# Nanobody mutations at an excisionase interface

Target, a bacterial excisionase: MTTRYVRIVKFVAETGYTARAVETKIHRGVWIEGKHYRRAPDGCIHIDMEEYTKWVESRHQAGFDQKAAA

Starting nanobody (VHH): EVQLVESGGGLVQAGGSLRLSCAASGSTLNFILARWYRQAPGKQRELVASINILGTIKYVDSVKGRFTISRDNAENTLYLQMNSLKPEDTAVYYCWDVGPGNPNIDYWGQGTQVTVSS

Here is the predicted structure of the unmutated complex.
């Protein structure tokens, strides 16, 4: 079971991303500070796995939230 | 490259049970987002259940309390336990998984037939 907040090294190991791909998403604003990731006082980035999974799921809309065909 | 193979379908009487399996092979998977879909004849494919990497599970209302999605990461396998089956559950059931490293890539199994007789 994955914890809610993970450092980049654990995120890449569990998701198959590269560290560079993560850094690019942060740098280009694809992921938002305070939403998808947070910078700890020591400078390390932590990924919010709940927001990451919502972001993945938004790309693959499911019928759980749909009430009629649109 | 991920390959998904479903099994466990068959013919069952109404009120009966079946357990579907989806074996994943190829590249290592953590089931970042995995789902079961089904498609009845003449209908669009519909979502049944999902499980994500955090263990969050969702079901469509028509199967809540009757179906259980689960996974075994050591066996690289996704399951759907189907209890109290009804004739309207008759469909081809498909497993689906999002690709590792790229959320725009997804994989589908070939499907397994479930037929529920009255």
């Amino acid at each position: 079971m994955t914890t809610r907040y993970v450092r980049i090294v654990k995120f890449v190991a569990e998701t198959g991303y590269t560290a560079r791909a993560v850094e690019t998403k942060i740098h280009r604003g694809v992921w938002i500070e305070g939403k998808h990731y947070r910078r700890a006082p020591d400078g390390c980035i932590h990924i919010d796995m709940e927001e990451y999974t919502k972001w993945v799921e938004s790309r693959h809309q499911a019928g759980f939230d749909q009430k009629a065909a649109a | 490259e991920v390959q998904l193979v479903e099994s466990g379908g068959g013919l069952v009487q109404a009120g009966g049970s079946l357990r579907l399996s989806c074996a994943a092979s190829g590249s290592t998977l953590n089931f970042i987002l995995a789902r079961w879909y089904r498609q009845a004849p003449g209908k669009q494919r519909e979502l049944v259940a999902s499980i994500n990497i955090l263990g969050t599970i969702k079901y469509v209302d028509s199967v809540k309390g009757r179906f259980t999605i689960s996974r075994d990461n050591a066996e690289n396998t996704l399951y759907l336990q189907m209890n109290s089956l009804k004739p309207e559950d008759t469909a081809v059931y498909y497993c689906w998984d999002v690709g590792p490293g790229n959320p725009n890539i997804d994989y589908w199994g070939q499907g397994t037939q479930v037929t529920v007789s009255s």

The site centred on the target's helical stretch from Met49 to Arg59 and the following loop at His60, together with Glu14 and Thr15 on another helix. The nanobody's CDR1 bridged the two helices, CDR2 lay along target Met49 to Glu57, and CDR3 gathered around target Arg59 and His60. Numbering is sequential along each chain and follows no antibody scheme.

All structures, and every verdict on whether binding rose, fell or held, came from computation rather than experiment. Each mutant was built on the baseline, the best design up to that point, and all mutations were in the nanobody.

## CDR2 and CDR3 along the Met49–Arg59 helix

Asn52→Asp with Asn102→Asp left predicted binding about the same, and neither was kept. Binder position 52 traded a hydrogen bond to target Glu57 for contact with target Thr53, while position 102 found no steady partner in either form.

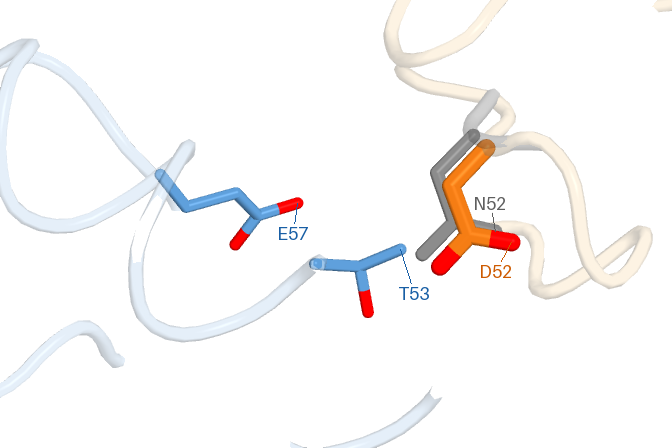
Asn52→Asp beside target Thr53 and Glu57, with the old side chain gray, the new one orange and target residues blue. Only one of the repeated predictions is pictured each time, with dashes for its possible hydrogen bonds; only those that persist from model to model count as bonds in the text.

The mutant combining Ile53→Asn, Lys58→Val and Pro103→Phe was predicted to bind far worse and could not be placed reliably. Binder Pro103 had nestled against target Trp55, Val56 and Arg59, and Lys58 against target Phe64, whereas Ile53 only grazed the surface. Phenylalanine may not have fitted the proline's niche.

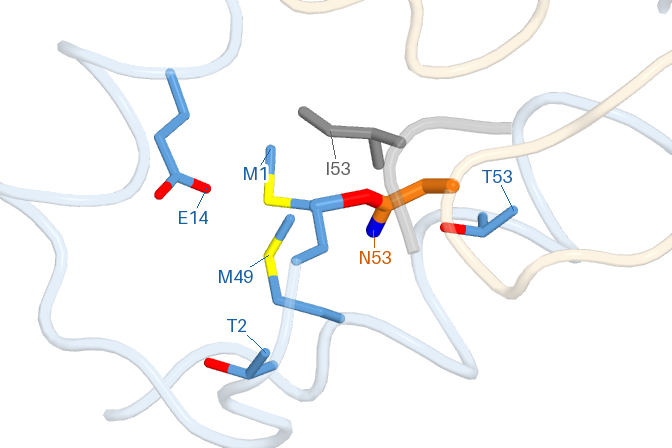
Ile53→Asn near target Thr2, Glu14, Met49 and Thr53.

Leu54→Pro and Val98→Asp were together computed to be highly unfavorable, leaving no dependable model of the complex. The leucine had covered target Thr2, Met49, Glu50 and Thr53, and the valine had met target Val56 and His60. Proline offers less reach and aspartate is costly to bury, so both patches plausibly suffered.

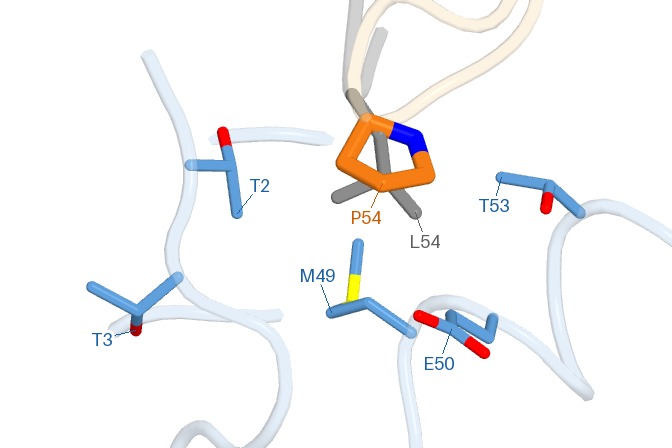
Leu54→Pro, overlaid on the baseline pose, with target Thr2, Met49, Glu50 and Thr53.

With Leu54→Gln and Gly101→Met, predicted affinity was lower. The polar glutamine retained only target Met49 from leucine's patch. In CDR3, methionine reached target Ala21 and made a backbone hydrogen bond with target Lys25, but glycine's backbone bond to target Thr15 was gone.

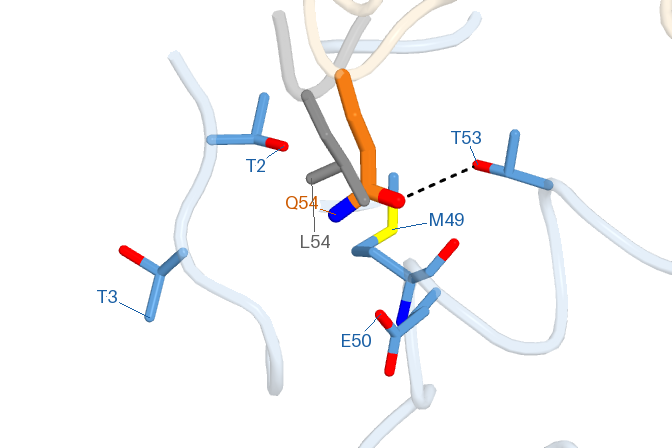
Leu54→Gln among target Thr2, Met49, Glu50 and Thr53.

Asn52→Tyr, Lys58→Ile and Val98→His were expected to reduce affinity sharply. The original residues had engaged target Glu57, Phe64 and the Val56/His60 pair, respectively. The new rings may have crowded the helix, though the mutant's placement was too uncertain to tell.

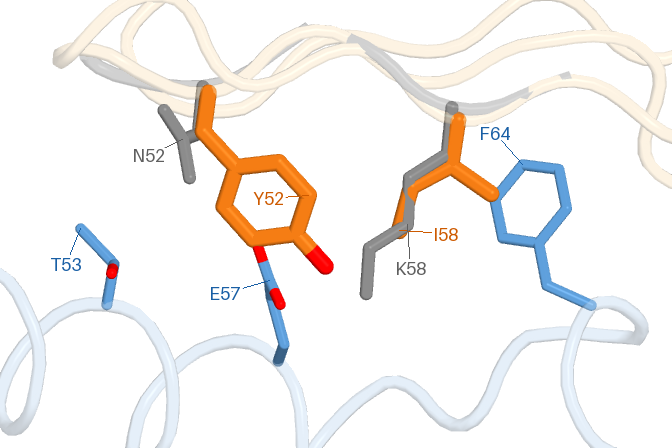
Asn52→Tyr and Lys58→Ile, overlaid on the baseline pose, with target Thr53, Glu57 and Phe64.

## CDR1 and its neighbours between the helices

Asn30→Arg plus Ile32→Val made little difference to predicted affinity and was not adopted. Arginine moved a hydrogen bond from the backbone of target Glu14 to that of Ala13. Valine preserved the contacts with target Thr15 and Tyr52 and added Val56, suggesting that a smaller branched side chain was tolerated.

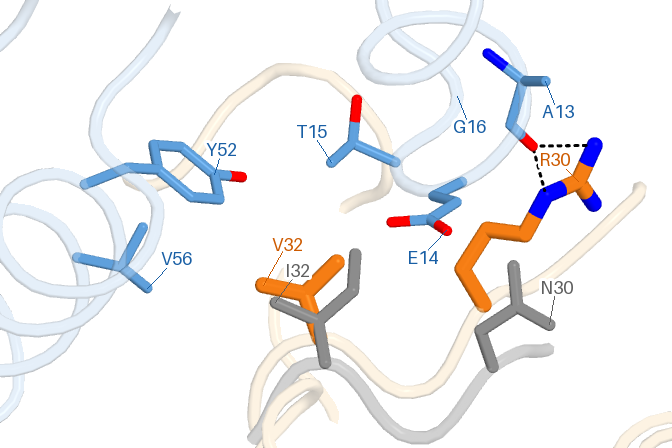
Asn30→Arg and Ile32→Val with target Ala13, Glu14, Thr15, Tyr52 and Val56.

For Ile32→Leu with Leu33→Tyr, predicted binding was weaker, and no trustworthy arrangement emerged. Binder Ile32 had rested against target Thr15 and Tyr52, and Leu33 against target Val56 and Glu57. Altered branching next to a larger ring may have spoiled that fit.

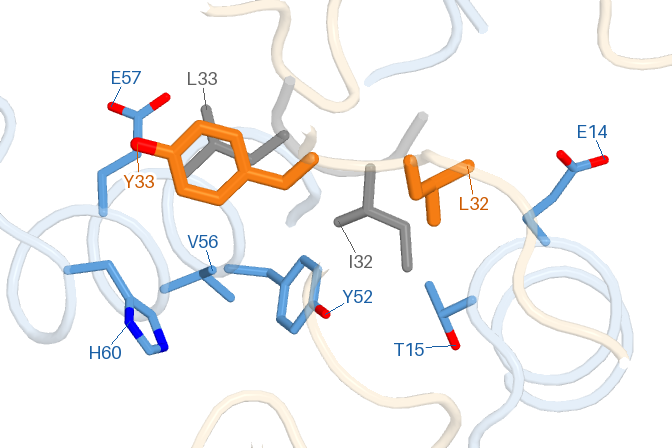
Ile32→Leu and Leu33→Tyr facing target Thr15, Tyr52, Val56 and Glu57.

The Leu54→Trp and Trp96→Tyr mutant was predicted to bind much worse, with its position unresolved. Tryptophan may have been too large for the patch around target Met49, or tyrosine may have covered target His60 less well than binder Trp96 had.

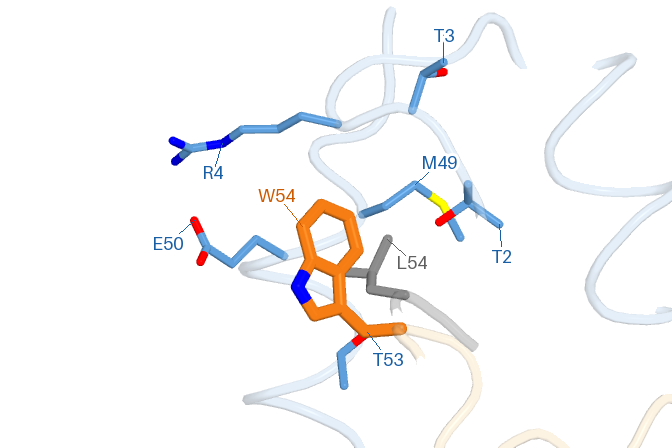
Leu54→Trp beside target Thr2, Met49, Glu50 and Thr53.

Ile53→Phe with Pro100→His was computed to be unfavorable. Both original residues had only brushed the target, and the mutant yielded no reliable structure, so the contacts did not explain the loss.

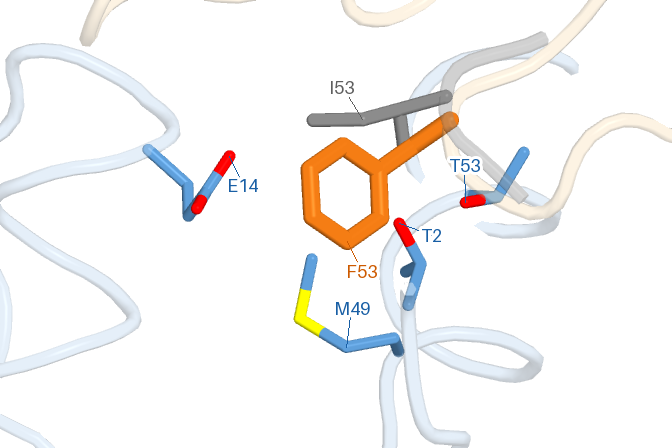
Ile53→Phe near target Thr2, Glu14, Met49 and Thr53.

Ile32→His and Arg35→Lys lowered predicted affinity. Histidine kept isoleucine's contacts and even added a hydrogen bond to target Tyr52. The shorter lysine, however, lost arginine's bond to the backbone of target His60, which may have outweighed that gain. The starting design was still the baseline.

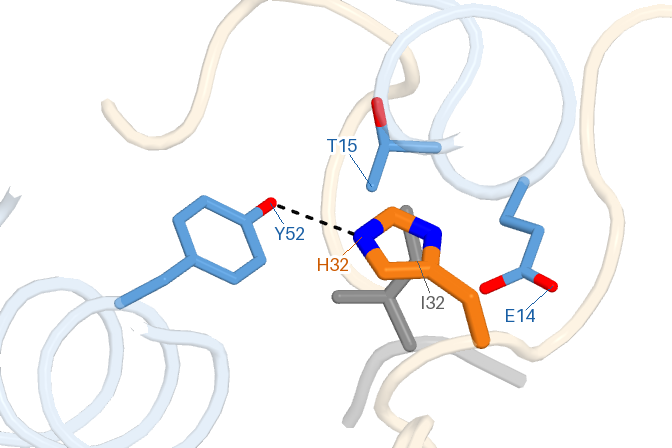
Ile32→His with target Glu14, Thr15 and Tyr52.

## The loops around Tyr17, Lys25 and His60

Asn30→Arg, Val98→Leu and Asn102→Asp gave stronger predicted binding, and all three entered the baseline. The nanobody shifted, and its Asp102 formed a salt bridge with target Lys25 while its Asn104 hydrogen-bonded to target Tyr17. Binder Leu98 held target His60 but left Val56, Arg30 lay against target Thr15, and the Gly101 backbone bond was lost.

Arg30 and Asp102 had each appeared in a neutral mutant. Leu98 may therefore have helped bring the acid within reach of the lysine, but it was never tested alone.

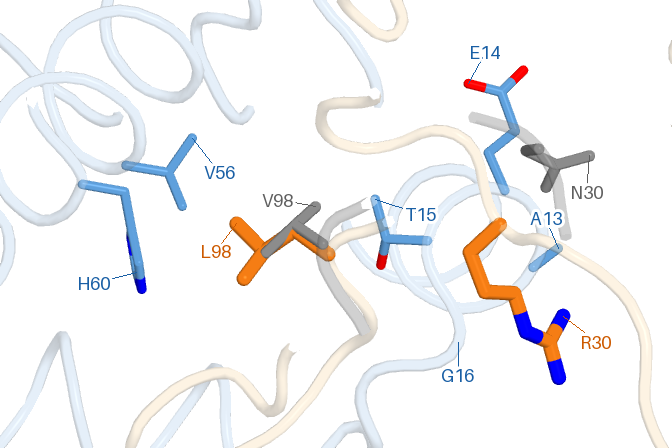
Asn30→Arg and Val98→Leu with target Glu14, Thr15, Val56 and His60.

Leu33→Tyr, Asn52→Tyr and Leu98→His were expected to reduce affinity greatly, and no convincing complex was found. Binder positions 33 and 52 had both contacted target Glu57, so two tyrosines may have competed for room. Histidine also replaced a nonpolar partner of target His60.

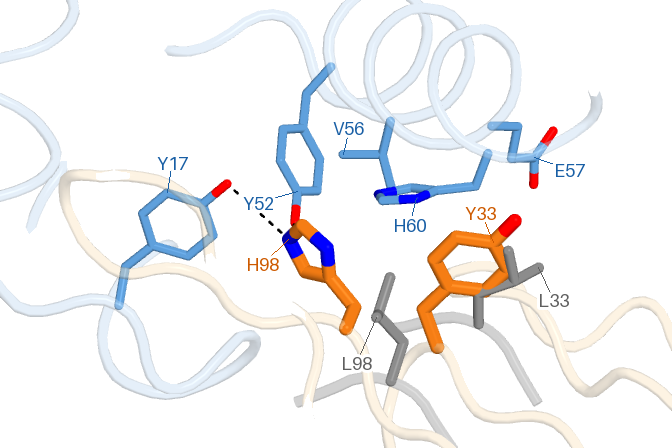
Leu33→Tyr and Leu98→His near target Val56, Glu57 and His60.

The mutant carrying Thr28→Val and Asp106→Ser was predicted to bind better and became the baseline. Neither position had a steady target contact before or after, so any effect was presumably indirect. Elsewhere, binder Gly101 regained its backbone bond to target Thr15, and Asp102 settled against target Tyr17 and Lys25 as binder Pro100 lost contact.

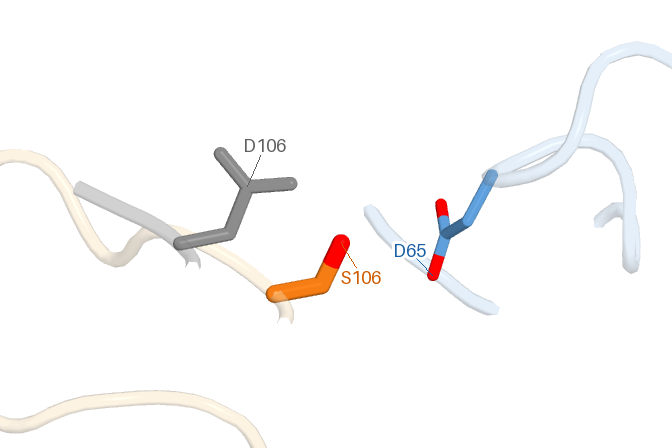
Asp106→Ser with target Asp65.

After Leu33→Lys and Arg35→Thr, predicted binding was far weaker. Lysine still lay against target Glu57, but without a salt bridge, and threonine lost the bond to the target His60 backbone. The nanobody shifted and its Gly101 bond broke. As with Arg35→Lys, the loss of arginine's reach was a plausible cause.

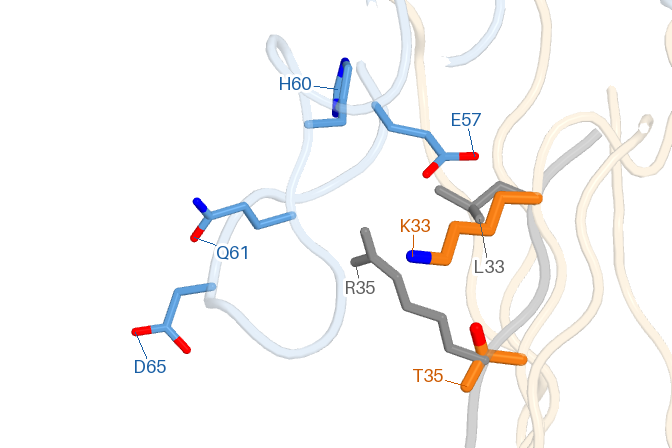
Leu33→Lys and Arg35→Thr beside target Glu57, His60 and Gln61.

Asn52→Asp with Asn104→Asp was expected to enhance affinity, and both were carried forward. Binder position 104 gave up its bond to target Tyr17 for a salt bridge with target Arg59 and hydrogen bonds with His60. Binder Asp52 touched target Thr53 but sat close to the like charge of target Glu57. Given that strain and the earlier neutral mutant with Asp52, Asp104 seemed the likelier contributor, although no mutant isolated it.

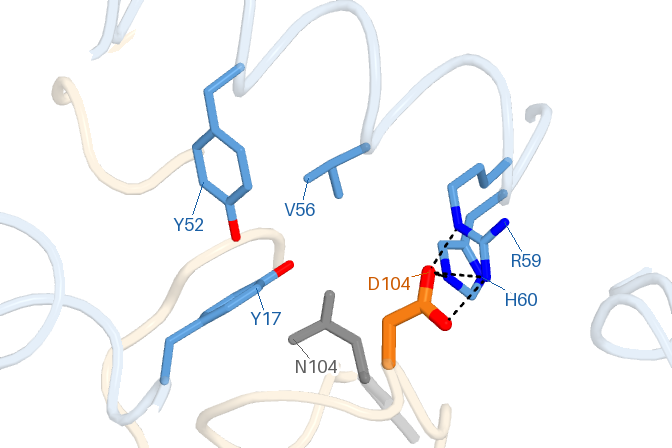
Asn104→Asp among target Tyr17, Arg59 and His60.

Leu54→Phe and Asp102→Asn were computed to be strongly unfavorable, with no reliable placement. Neutral asparagine could not sustain the salt bridge to target Lys25, and a rigid ring may have fitted poorly around target Met49 and Thr53.

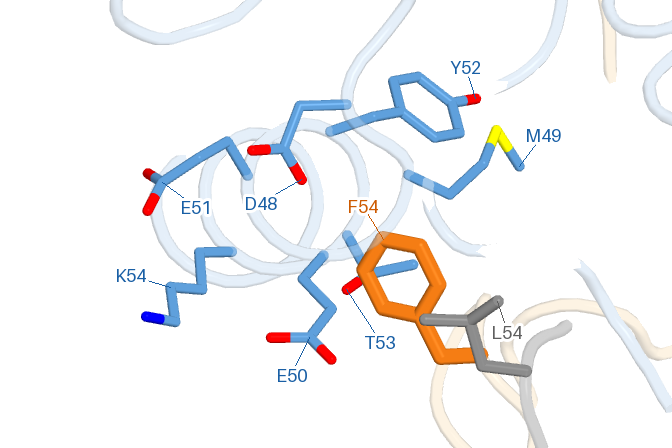
Leu54→Phe, overlaid on the baseline pose, with target Met49, Glu50 and Thr53.

With Arg30→Glu, Asp104→Glu and Ser106→Leu, predicted affinity was much lower and the binding geometry uncertain. Glutamate at position 30 could not donate arginine's hydrogen bond to the target Ala13 backbone, and may have been repelled by target Glu14. The longer acid at 104 may have overshot target Arg59 and His60, while binder Ser106 had made only glancing contact.

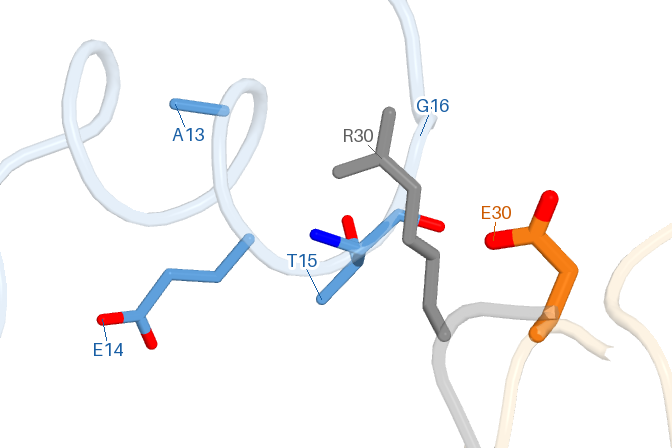
Arg30→Glu, overlaid on the baseline pose, with target Ala13, Glu14 and Thr15.

## The interface as a whole

Best design: EVQLVESGGGLVQAGGSLRLSCAASGSVLRFILARWYRQAPGKQRELVASIDILGTIKYVDSVKGRFTISRDNAENTLYLQMNSLKPEDTAVYYCWDLGPGDPDISYWGQGTQVTVSS

This nanobody carried Thr28→Val, Asn30→Arg, Asn52→Asp, Val98→Leu, Asn102→Asp, Asn104→Asp and Asp106→Ser. It was predicted to bind far better than the start, and its interface was modelled with confidence.

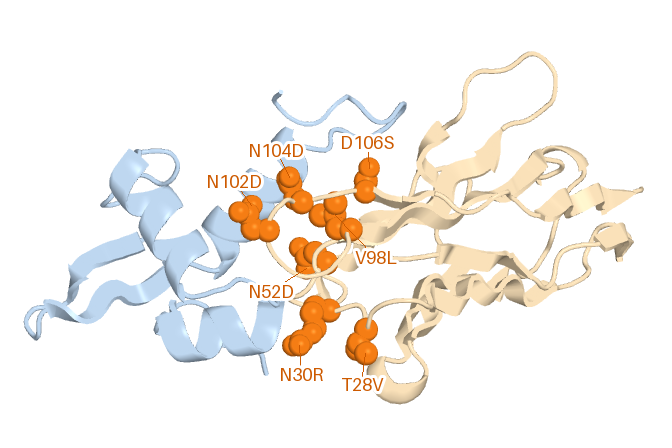
The final complex, with the target pale blue, the nanobody pale orange and side chains changed from the start as orange spheres.

The predictions favored a core of medium-sized aliphatic side chains: binder Ile32 and Leu33 around target Val56, Leu54 over target Met49 and Thr53, and Leu98 alongside Trp96 at target His60. Around that core they favored short acids at binder positions 102 and 104, facing target Lys25 and Arg59. Binder Arg30, Arg35 and Gly101 supplied hydrogen bonds to the target backbone.

Because mutations always came in groups, the cautions for single positions remained inferences. The predictions argued against replacing binder Leu54, shortening Arg35, putting aspartate or histidine at 98, and adding aromatic rings at 33, 52 or 103.